# Nanobody design against an anti-sigma factor antagonist

The target is an anti-sigma factor antagonist from Bacillota.

Target sequence: MGFRKEIIEREGKPPIINLYGELDIYATQDFKNDSIELLKSSQDDLYLDFTNLDYIDSTGLGALISILKESQEIGKNIYLIEVNDRIRKLFKITQLEDMFKFIGEIDE

Starting nanobody, numbered sequentially along the chain: EVQLVESGGGLVQTGGSLRLSCTASGSISRFVYMGWYRQVPGTQYELVAGIVSDGTTNYEDSVKGRFTISRDNAKNTLYLQMNSLKPEDTGMYYCAGLGRFEDALSWGQGTQVTVSS

Structure prediction before any mutation:
Amino acid sequence: MGFRKEIIEREGKPPIINLYGELDIYATQDFKNDSIELLKSSQDDLYLDFTNLDYIDSTGLGALISILKESQEIGKNIYLIEVNDRIRKLFKITQLEDMFKFIGEIDE
Amino acid sequence: EVQLVESGGGLVQTGGSLRLSCTASGSISRFVYMGWYRQVPGTQYELVAGIVSDGTTNYEDSVKGRFTISRDNAKNTLYLQMNSLKPEDTGMYYCAGLGRFEDALSWGQGTQVTVSS
Repeated sequence: MGFRKEIIEREGKPPIINLYGELDIYATQDFKNDSIELLKSSQDDLYLDFTNLDYIDSTGLGALISILKESQEIGKNIYLIEVNDRIRKLFKITQLEDMFKFIGEIDE
Repeated sequence: EVQLVESGGGLVQTGGSLRLSCTASGSISRFVYMGWYRQVPGTQYELVAGIVSDGTTNYEDSVKGRFTISRDNAKNTLYLQMNSLKPEDTGMYYCAGLGRFEDALSWGQGTQVTVSS
């Protein structure tokens, strides 16, 4: 199973994108574009849920950096939920960890 | 095997400018993310600036507005333009890149930048 995403828009609450499988070059452009469009159309911050995401390569990391840059330009935050240790390592070796907000659960 | 070689470091007075270059033995287009890192002896490496293959850049807060990262795929070179240099910018500067399937950075050997007060 490759990559799948599920966008959950919630009235009066930040939208969530649930991520499944492996985020790599074949899925990265659509993921990036959809996330940025959601940031621009929403009135709120964005949550990315990594609970069911097993793997990300450097193209996926690049997409996250691009989404972060867009969020900063429009004054919104992005939150990364339940990022596993394998994926977290990629942020650590590049020293990008402090640029992202990692949390264990959605703030209701 | 891609080798990264930095150049352009040197001694400069406070307020001066330097342009660092990082040339790759192979194509830098293989790197999805590239960055400049610096280290003062006895400290850990610090990310200074990064660039994604789509052109998106990121900077450490202390250099934002003073440093500019860029990459030229045709010349196979990553650059760091450093303006308004301060003594705190002194350190060994390393070029690094991350390929698509890699879980470790490819590092250059470094170039020294020394900013005198």

No experiment stands behind these structures or binding outcomes; all are computed predictions.

## CDR2 position 54 and CDR3 position 103

Do D54L, G99V, F101L and D103M make the starting nanobody a better or a worse binder?

A far worse one, by prediction. In the starting baseline, binder D54 forms a salt bridge with target K32 and a hydrogen bond to S66, while the binder's G99 backbone bonds to target S58. Binder F101 and D103 only graze the surface. The variant has no reliable pose, so the cause is unclear.

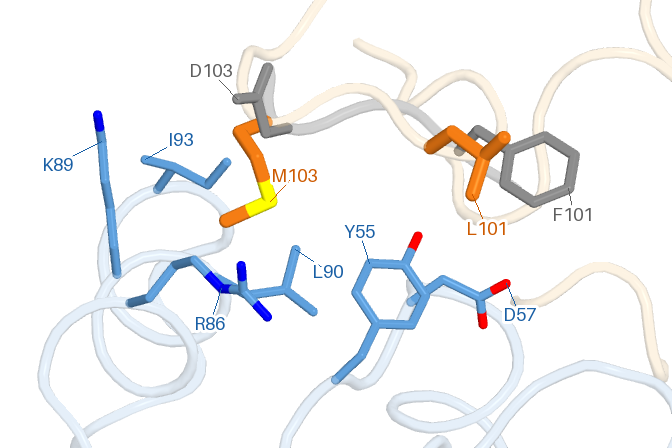
D103M and F101L near target Y55, D57, R86 and K89, with old side chains gray, new ones orange and target residues blue. Each close-up shows one of several predicted models, with close polar atoms joined by dashes; the text counts only contacts that most of the models share.

Would D54N alone bind any differently from the baseline?

Yes, it is predicted to bind far more weakly. Asparagine has about the size of aspartate and can still hydrogen-bond, yet no dependable pose emerges. This suggests that the negative charge facing target K32 matters.

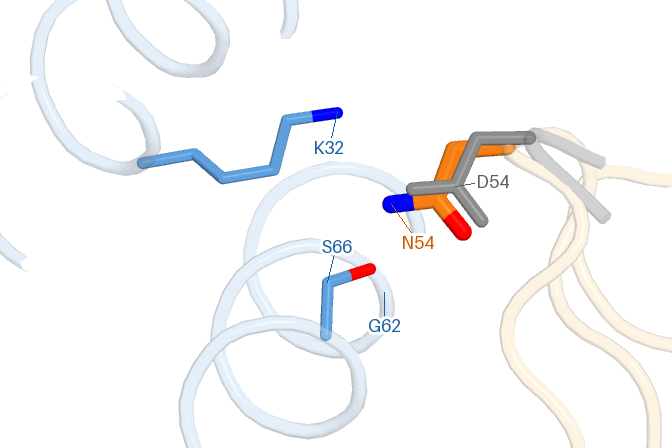
D54N overlaid on the baseline pose, beside target K32, G62 and S66.

Do Y33R, V52I, D54T and D103Y improve the fit to the target?

No, predicted binding worsens sharply. Binder Y33 had rested against target I65, T94 and L96, and binder V52 against target G62 and I65. The variant cannot be placed reliably, but arginine may suit that largely nonpolar patch poorly, and the charge of binder D54 is gone again.

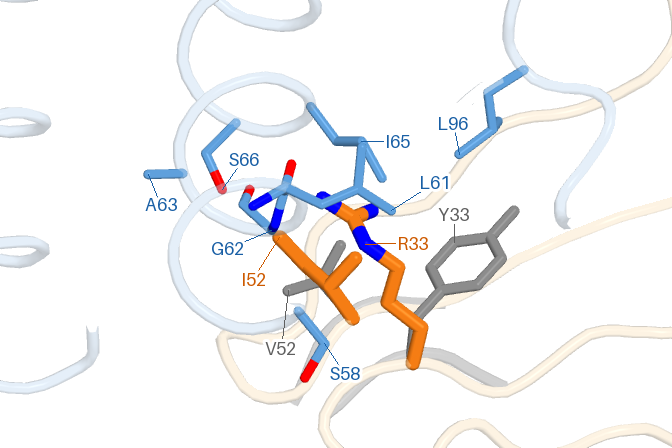
Y33R and V52I overlaid on the baseline pose, near target G62, I65 and L96.

True or false: the D103E variant and the baseline bind about equally?

False; the variant is predicted to bind better and becomes the baseline. Where aspartate only brushed target K89 and I93, glutamate forms a salt bridge with target R86, probably helped by its extra methylene. Binder L105 meanwhile loses its packing against target T94.

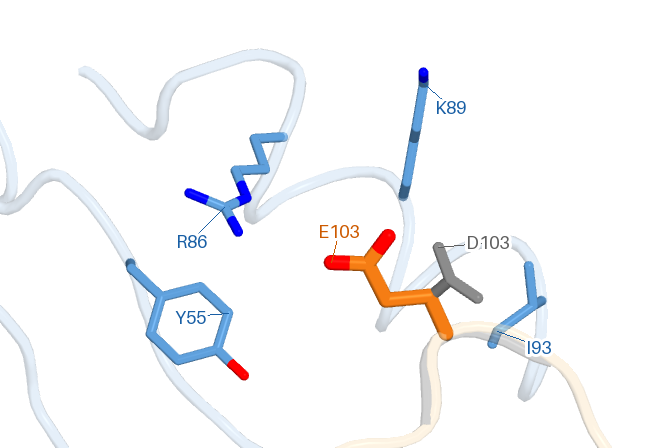
D103E with target R86, K89 and I93.

## Around target I65 and T94

Should I worry that V52I and N58L might wreck binding?

No, they are expected to enhance it, and both join E103 in the baseline. Binder I52 keeps valine's contacts with target G62 and I65. Binder L58 lies against target I65, L68, K69 and M99, where asparagine met only M99. Elsewhere, binder L105 regains target T94 and binder Y33 loses target L96. Wider hydrophobic coverage plausibly explains the gain, though neither substitution is tested alone.

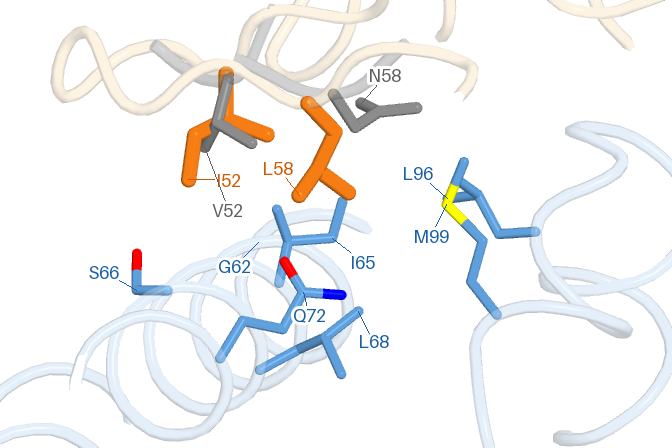
N58L and V52I with target G62, I65, L68 and M99.

Is the nanobody a better or a worse binder with Y33R, I52L, R100K and F101V?

Much worse, as modelled. Binder R100 had lain along target I25, D57 and T59, pairing its charge with D57 and bonding through its backbone to S58. Lysine keeps that charge, but the round also removes aromatic rings facing target T94 and D57. Without a trustworthy pose, the effects cannot be separated.

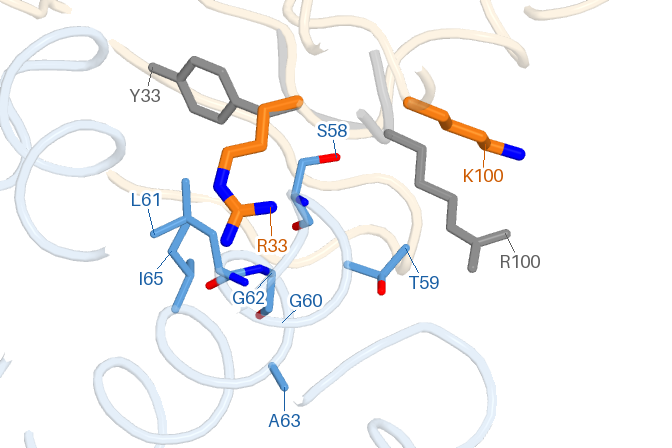
R100K and Y33R overlaid on the baseline pose, near target S58, T59 and I65.

Would Y33T, T56R, F101L and L105W change how the nanobody binds?

Yes, computed binding is far weaker, with no settled pose. Binder T56 had hydrogen-bonded to target S66 and leaned on K69, whose charge might repel an arginine. The binder side chains meeting target T94 also change, shrinking at 33 and swelling at 105.

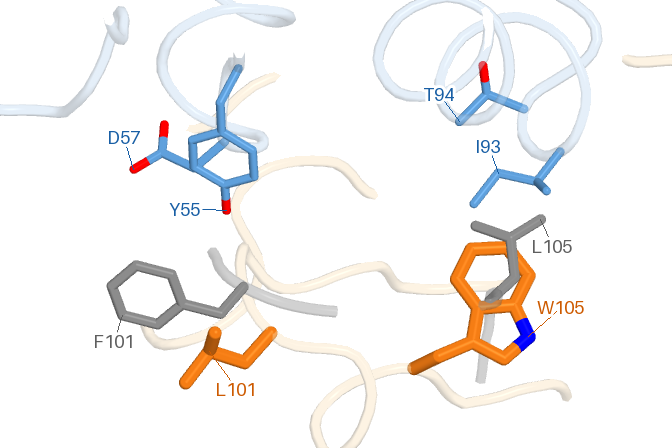
L105W and F101L overlaid on the baseline pose, near target D57, I93 and T94.

Do I52H, T56Q, Y59L and L98Q make the surfaces more complementary?

No, predicted binding falls steeply, and the variant's position is uncertain. Binder I52 had sat against target G62 and I65, and binder L98 against target S58. Making these side chains polar may be costly, because polar groups shed water on burial and need new partners.

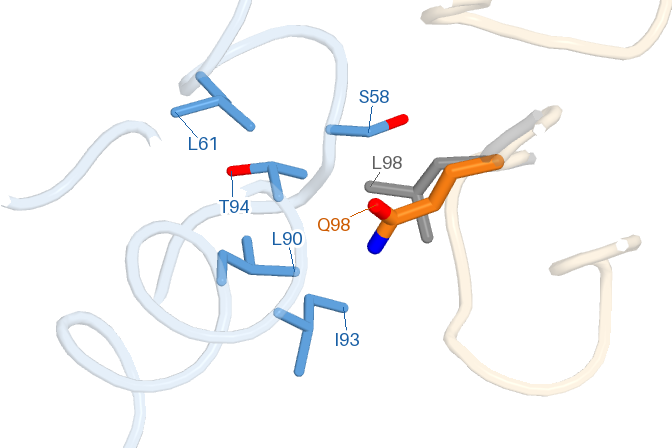
L98Q overlaid on the baseline pose, among target S58, L61, L90 and I93.

Is it true that the variant with Y33F and A104E binds about as well as the baseline?

True, the predictions are about equal, and the baseline stays. Binder F33 keeps the contact with target T94 and adds I65, suggesting that tyrosine's hydroxyl is dispensable. Binder position 104 merely skims target I93 either way, and binder T56 loses its hydrogen bond to target S66.

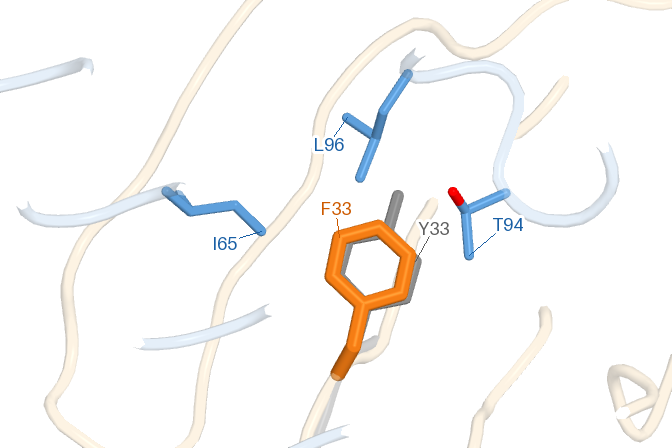
Y33F with target I65, T94 and L96.

## CDR3 and binder position 58

Are R100A and E103D cause for concern?

Yes, binding is predicted to worsen greatly. Binder A100 hardly reaches target S58, giving up arginine's packing, its salt bridge and even its backbone hydrogen bonds. A larger side chain may help seat this loop. Binder E103 is already only loosely touching target R86 in this baseline, and aspartate just grazes target K89 and I93, so R100A is the likelier cause, though it is not isolated.

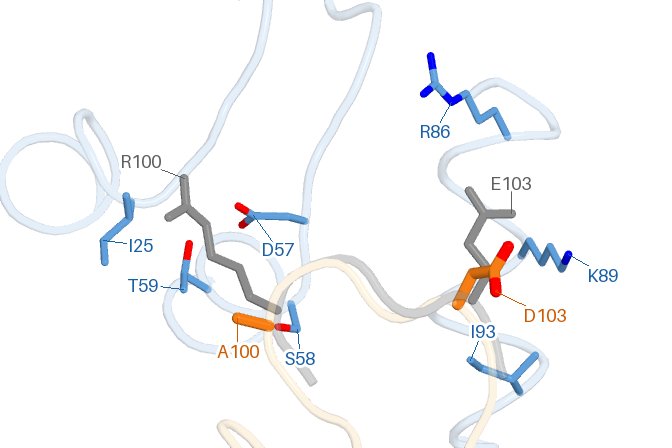
R100A and E103D with target D57, S58, R86 and K89.

Do T57I, L58I, Y59N and E102Q yield a better or a worse binder?

A far worse one is predicted, with no credible pose. The backbone of binder T57 had bonded to target K69, next to the hydrophobic contacts of binder L58, while binder Y59 and E102 were marginal. Disturbance of this CDR2 stretch is one possible cause.

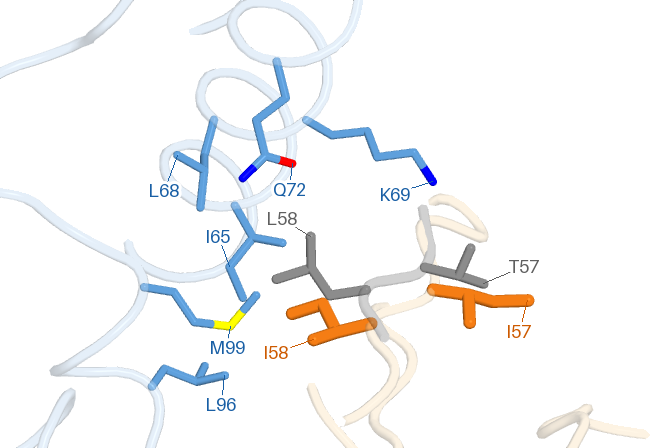
L58I and T57I with target I65, L68, K69 and M99.

Would L58I with L105Y bind any differently from the baseline?

Yes, far more weakly in the prediction. Binder I58 keeps target I65 and M99 but loses L68 and K69, perhaps because isoleucine branches nearer the backbone. Binder Y105 adds target I93 to its T94 contact, yet backbone hydrogen bonds vanish from binder Y45 to target Q95 and from binder R100 to the target S58 backbone. Either substitution could be responsible.

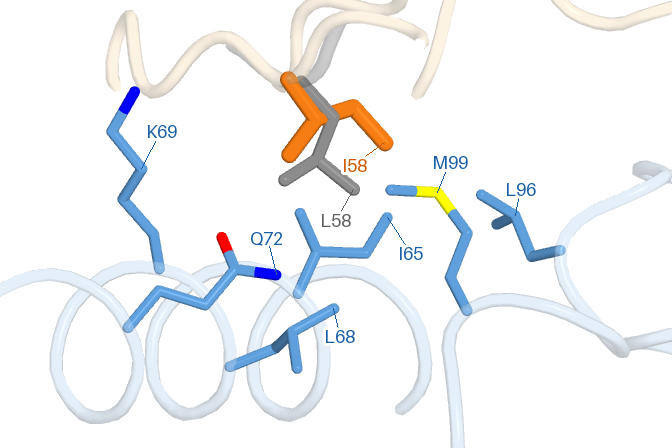
L58I with target I65, L68, K69 and M99.

Does L98D improve complementarity?

No, modelled binding is much worse, and no reliable pose remains. Binder L98 had pressed against target S58, with the target's nonpolar L90 and I93 nearby. Aspartate probably sacrifices that packing while burying an unpaired charge.

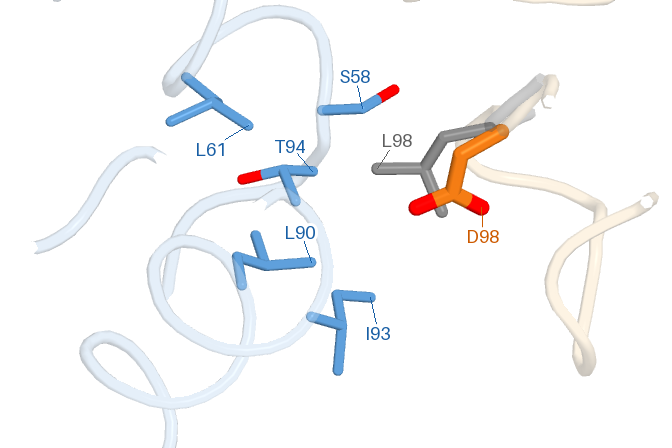
L98D overlaid on the baseline pose, among target S58, L90 and I93.

True or false: D54G with L58F leaves binding about the same?

False; predicted binding is far worse. Binder G54 makes no lasting contact, so the links to target K32 and S66 disappear. Binder F58 keeps target I65 and M99 but trades L68 and K69 for L96. Given the D54N round, losing aspartate could be explanation enough.

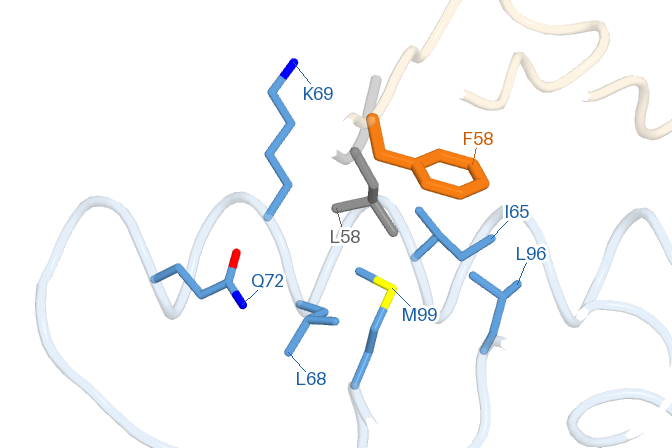
L58F with target I65, L68, L96 and M99.

## CDR1 and its neighboring loops

Should I be uneasy about combining Y33W, R100V, F101E and E103D?

No, they are predicted to strengthen binding, and all enter the baseline. Binder W33 spans target I65, T94 and L96, where tyrosine had been resting on T94 alone. Binder V100 gives up target I25 and the salt bridge but, unlike alanine, keeps the packing against target D57 and T59 and the backbone bonds to S58. Arginine's charge therefore appears dispensable in this setting.

Binder D103 now forms a salt bridge with target K89, while binder E101 leaves target D57 and only brushes Y55. Binder L98 gains target I93, although binder T56, L58 and L105 lose their holds on target S66, L68 and T94, respectively. No single substitution can take the credit.

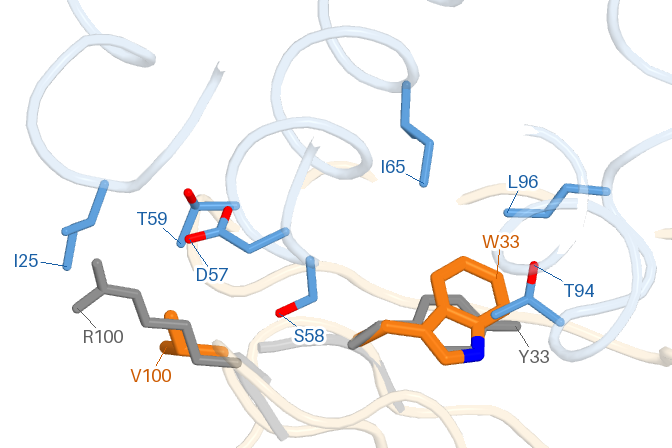
R100V and Y33W with target D57, S58, T59, I65, T94 and L96.

Do V32L, I52L, L58Y and D103S make a better or a worse binder?

A much worse one, by computation, and its placement is unreliable. Serine cannot keep the salt bridge to target K89. The other substitutions reshape binder side chains that met target S58, T59, G62, I65 and M99, and may crowd them.

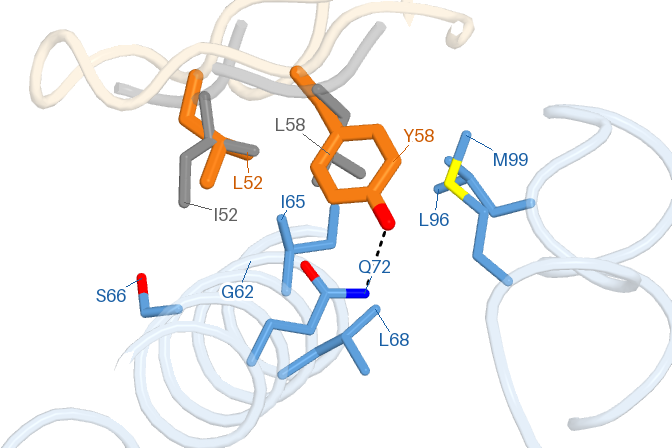
L58Y and I52L with target G62, I65 and M99.

Would V32A, D54F, T56N and G99S make any difference to binding?

Yes, it is expected to be far weaker, and no convincing pose is found. The binder again loses its charge opposite target K32. Alanine also offers less surface to target S58 and T59, and serine may constrain the backbone where binder G99 bonded to target S58.

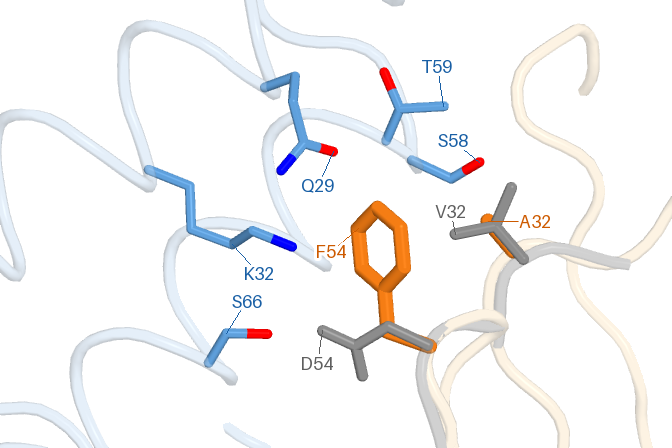
V32A and D54F overlaid on the baseline pose, near target K32, S58, T59 and S66.

Do V32H, I52T, Y59Q and L105H improve the interface?

No, predicted binding drops markedly and the pose shifts. Binder H32 still meets target S58 and T59, but binder T52 holds target I65 without G62. Binder Q59 stays peripheral and H105 finds no stable partner. The shift may explain more distant losses: binder L47 and D54 no longer bond to target Q95 and S66, respectively, and binder L98 leaves target I93.

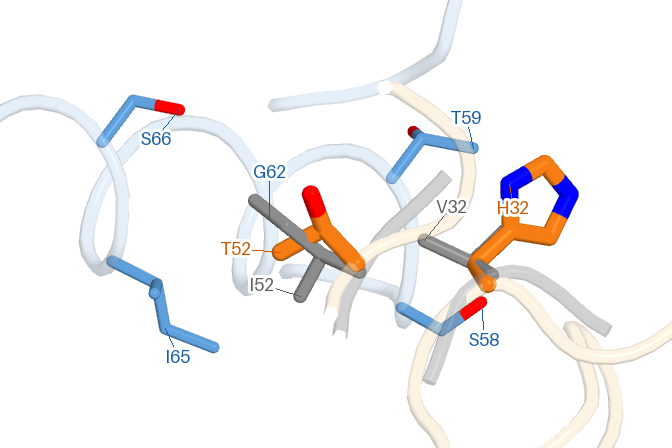
V32H and I52T with target S58, T59, G62 and I65.

True or false: the variant with W33L, L58N, V100K and L105N matches the baseline?

False; it is predicted to bind far worse, with no clear pose. Binder L105 was scarcely engaged, so the likelier costs are the lost ring over target I65, T94 and L96, a polar residue returning beside target M99, and the replacement of valine against target D57 and T59.

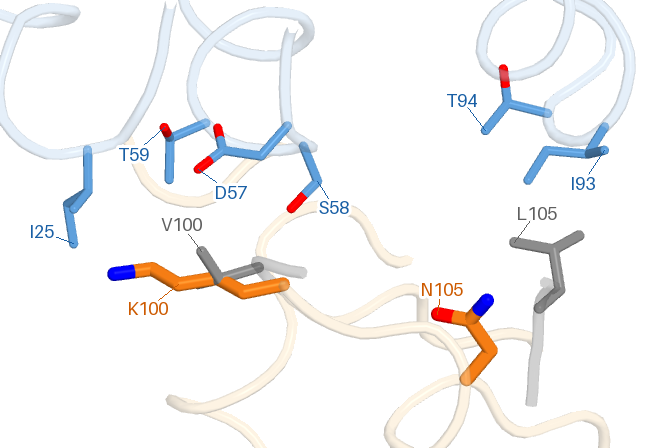
V100K and L105N overlaid on the baseline pose, near target D57, T59, I93 and T94.

## The whole interface

Which design comes out best?

The one carrying Y33W, V52I, N58L, R100V and F101E, with position 103 back at aspartate. It has a confidently modelled interface and is predicted to bind far better than the start.

Final sequence: EVQLVESGGGLVQTGGSLRLSCTASGSISRFVWMGWYRQVPGTQYELVAGIISDGTTLYEDSVKGRFTISRDNAKNTLYLQMNSLKPEDTGMYYCAGLGVEEDALSWGQGTQVTVSS

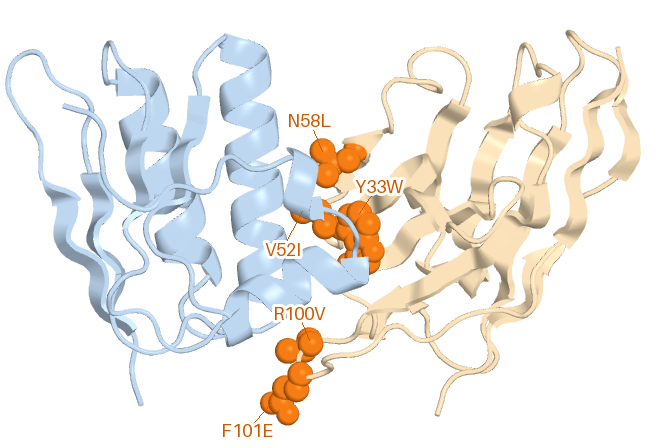
The final complex, with the target pale blue, the binder pale orange and side chains that differ from the start as orange spheres.

What does this target want from a binder?

The predictions favor hydrophobic cover over target G62, I65, T94, L96 and M99, supplied by an aromatic ring at binder position 33, isoleucine at 52 and leucine at 58. Around target D57, S58 and T59, they favor binder V32, a nonpolar L98, and backbone hydrogen bonds from G99 and position 100, where valine or arginine supplies packing. Binder D54 should face target K32 and S66, and an acidic residue at binder 103 can pair with target R86 or K89. The binder's framework residues Y37 and L47 hold target T94 and Q95, though neither is ever varied.

The clearest things to avoid are neutralizing binder D54 and putting aspartate at binder 98, each strongly disfavored alone. Non-aromatic residues at binder 33, polar ones at 52, alternatives to leucine at 58 and alanine at 100 also fare poorly in the predictions, but are tested only alongside other substitutions.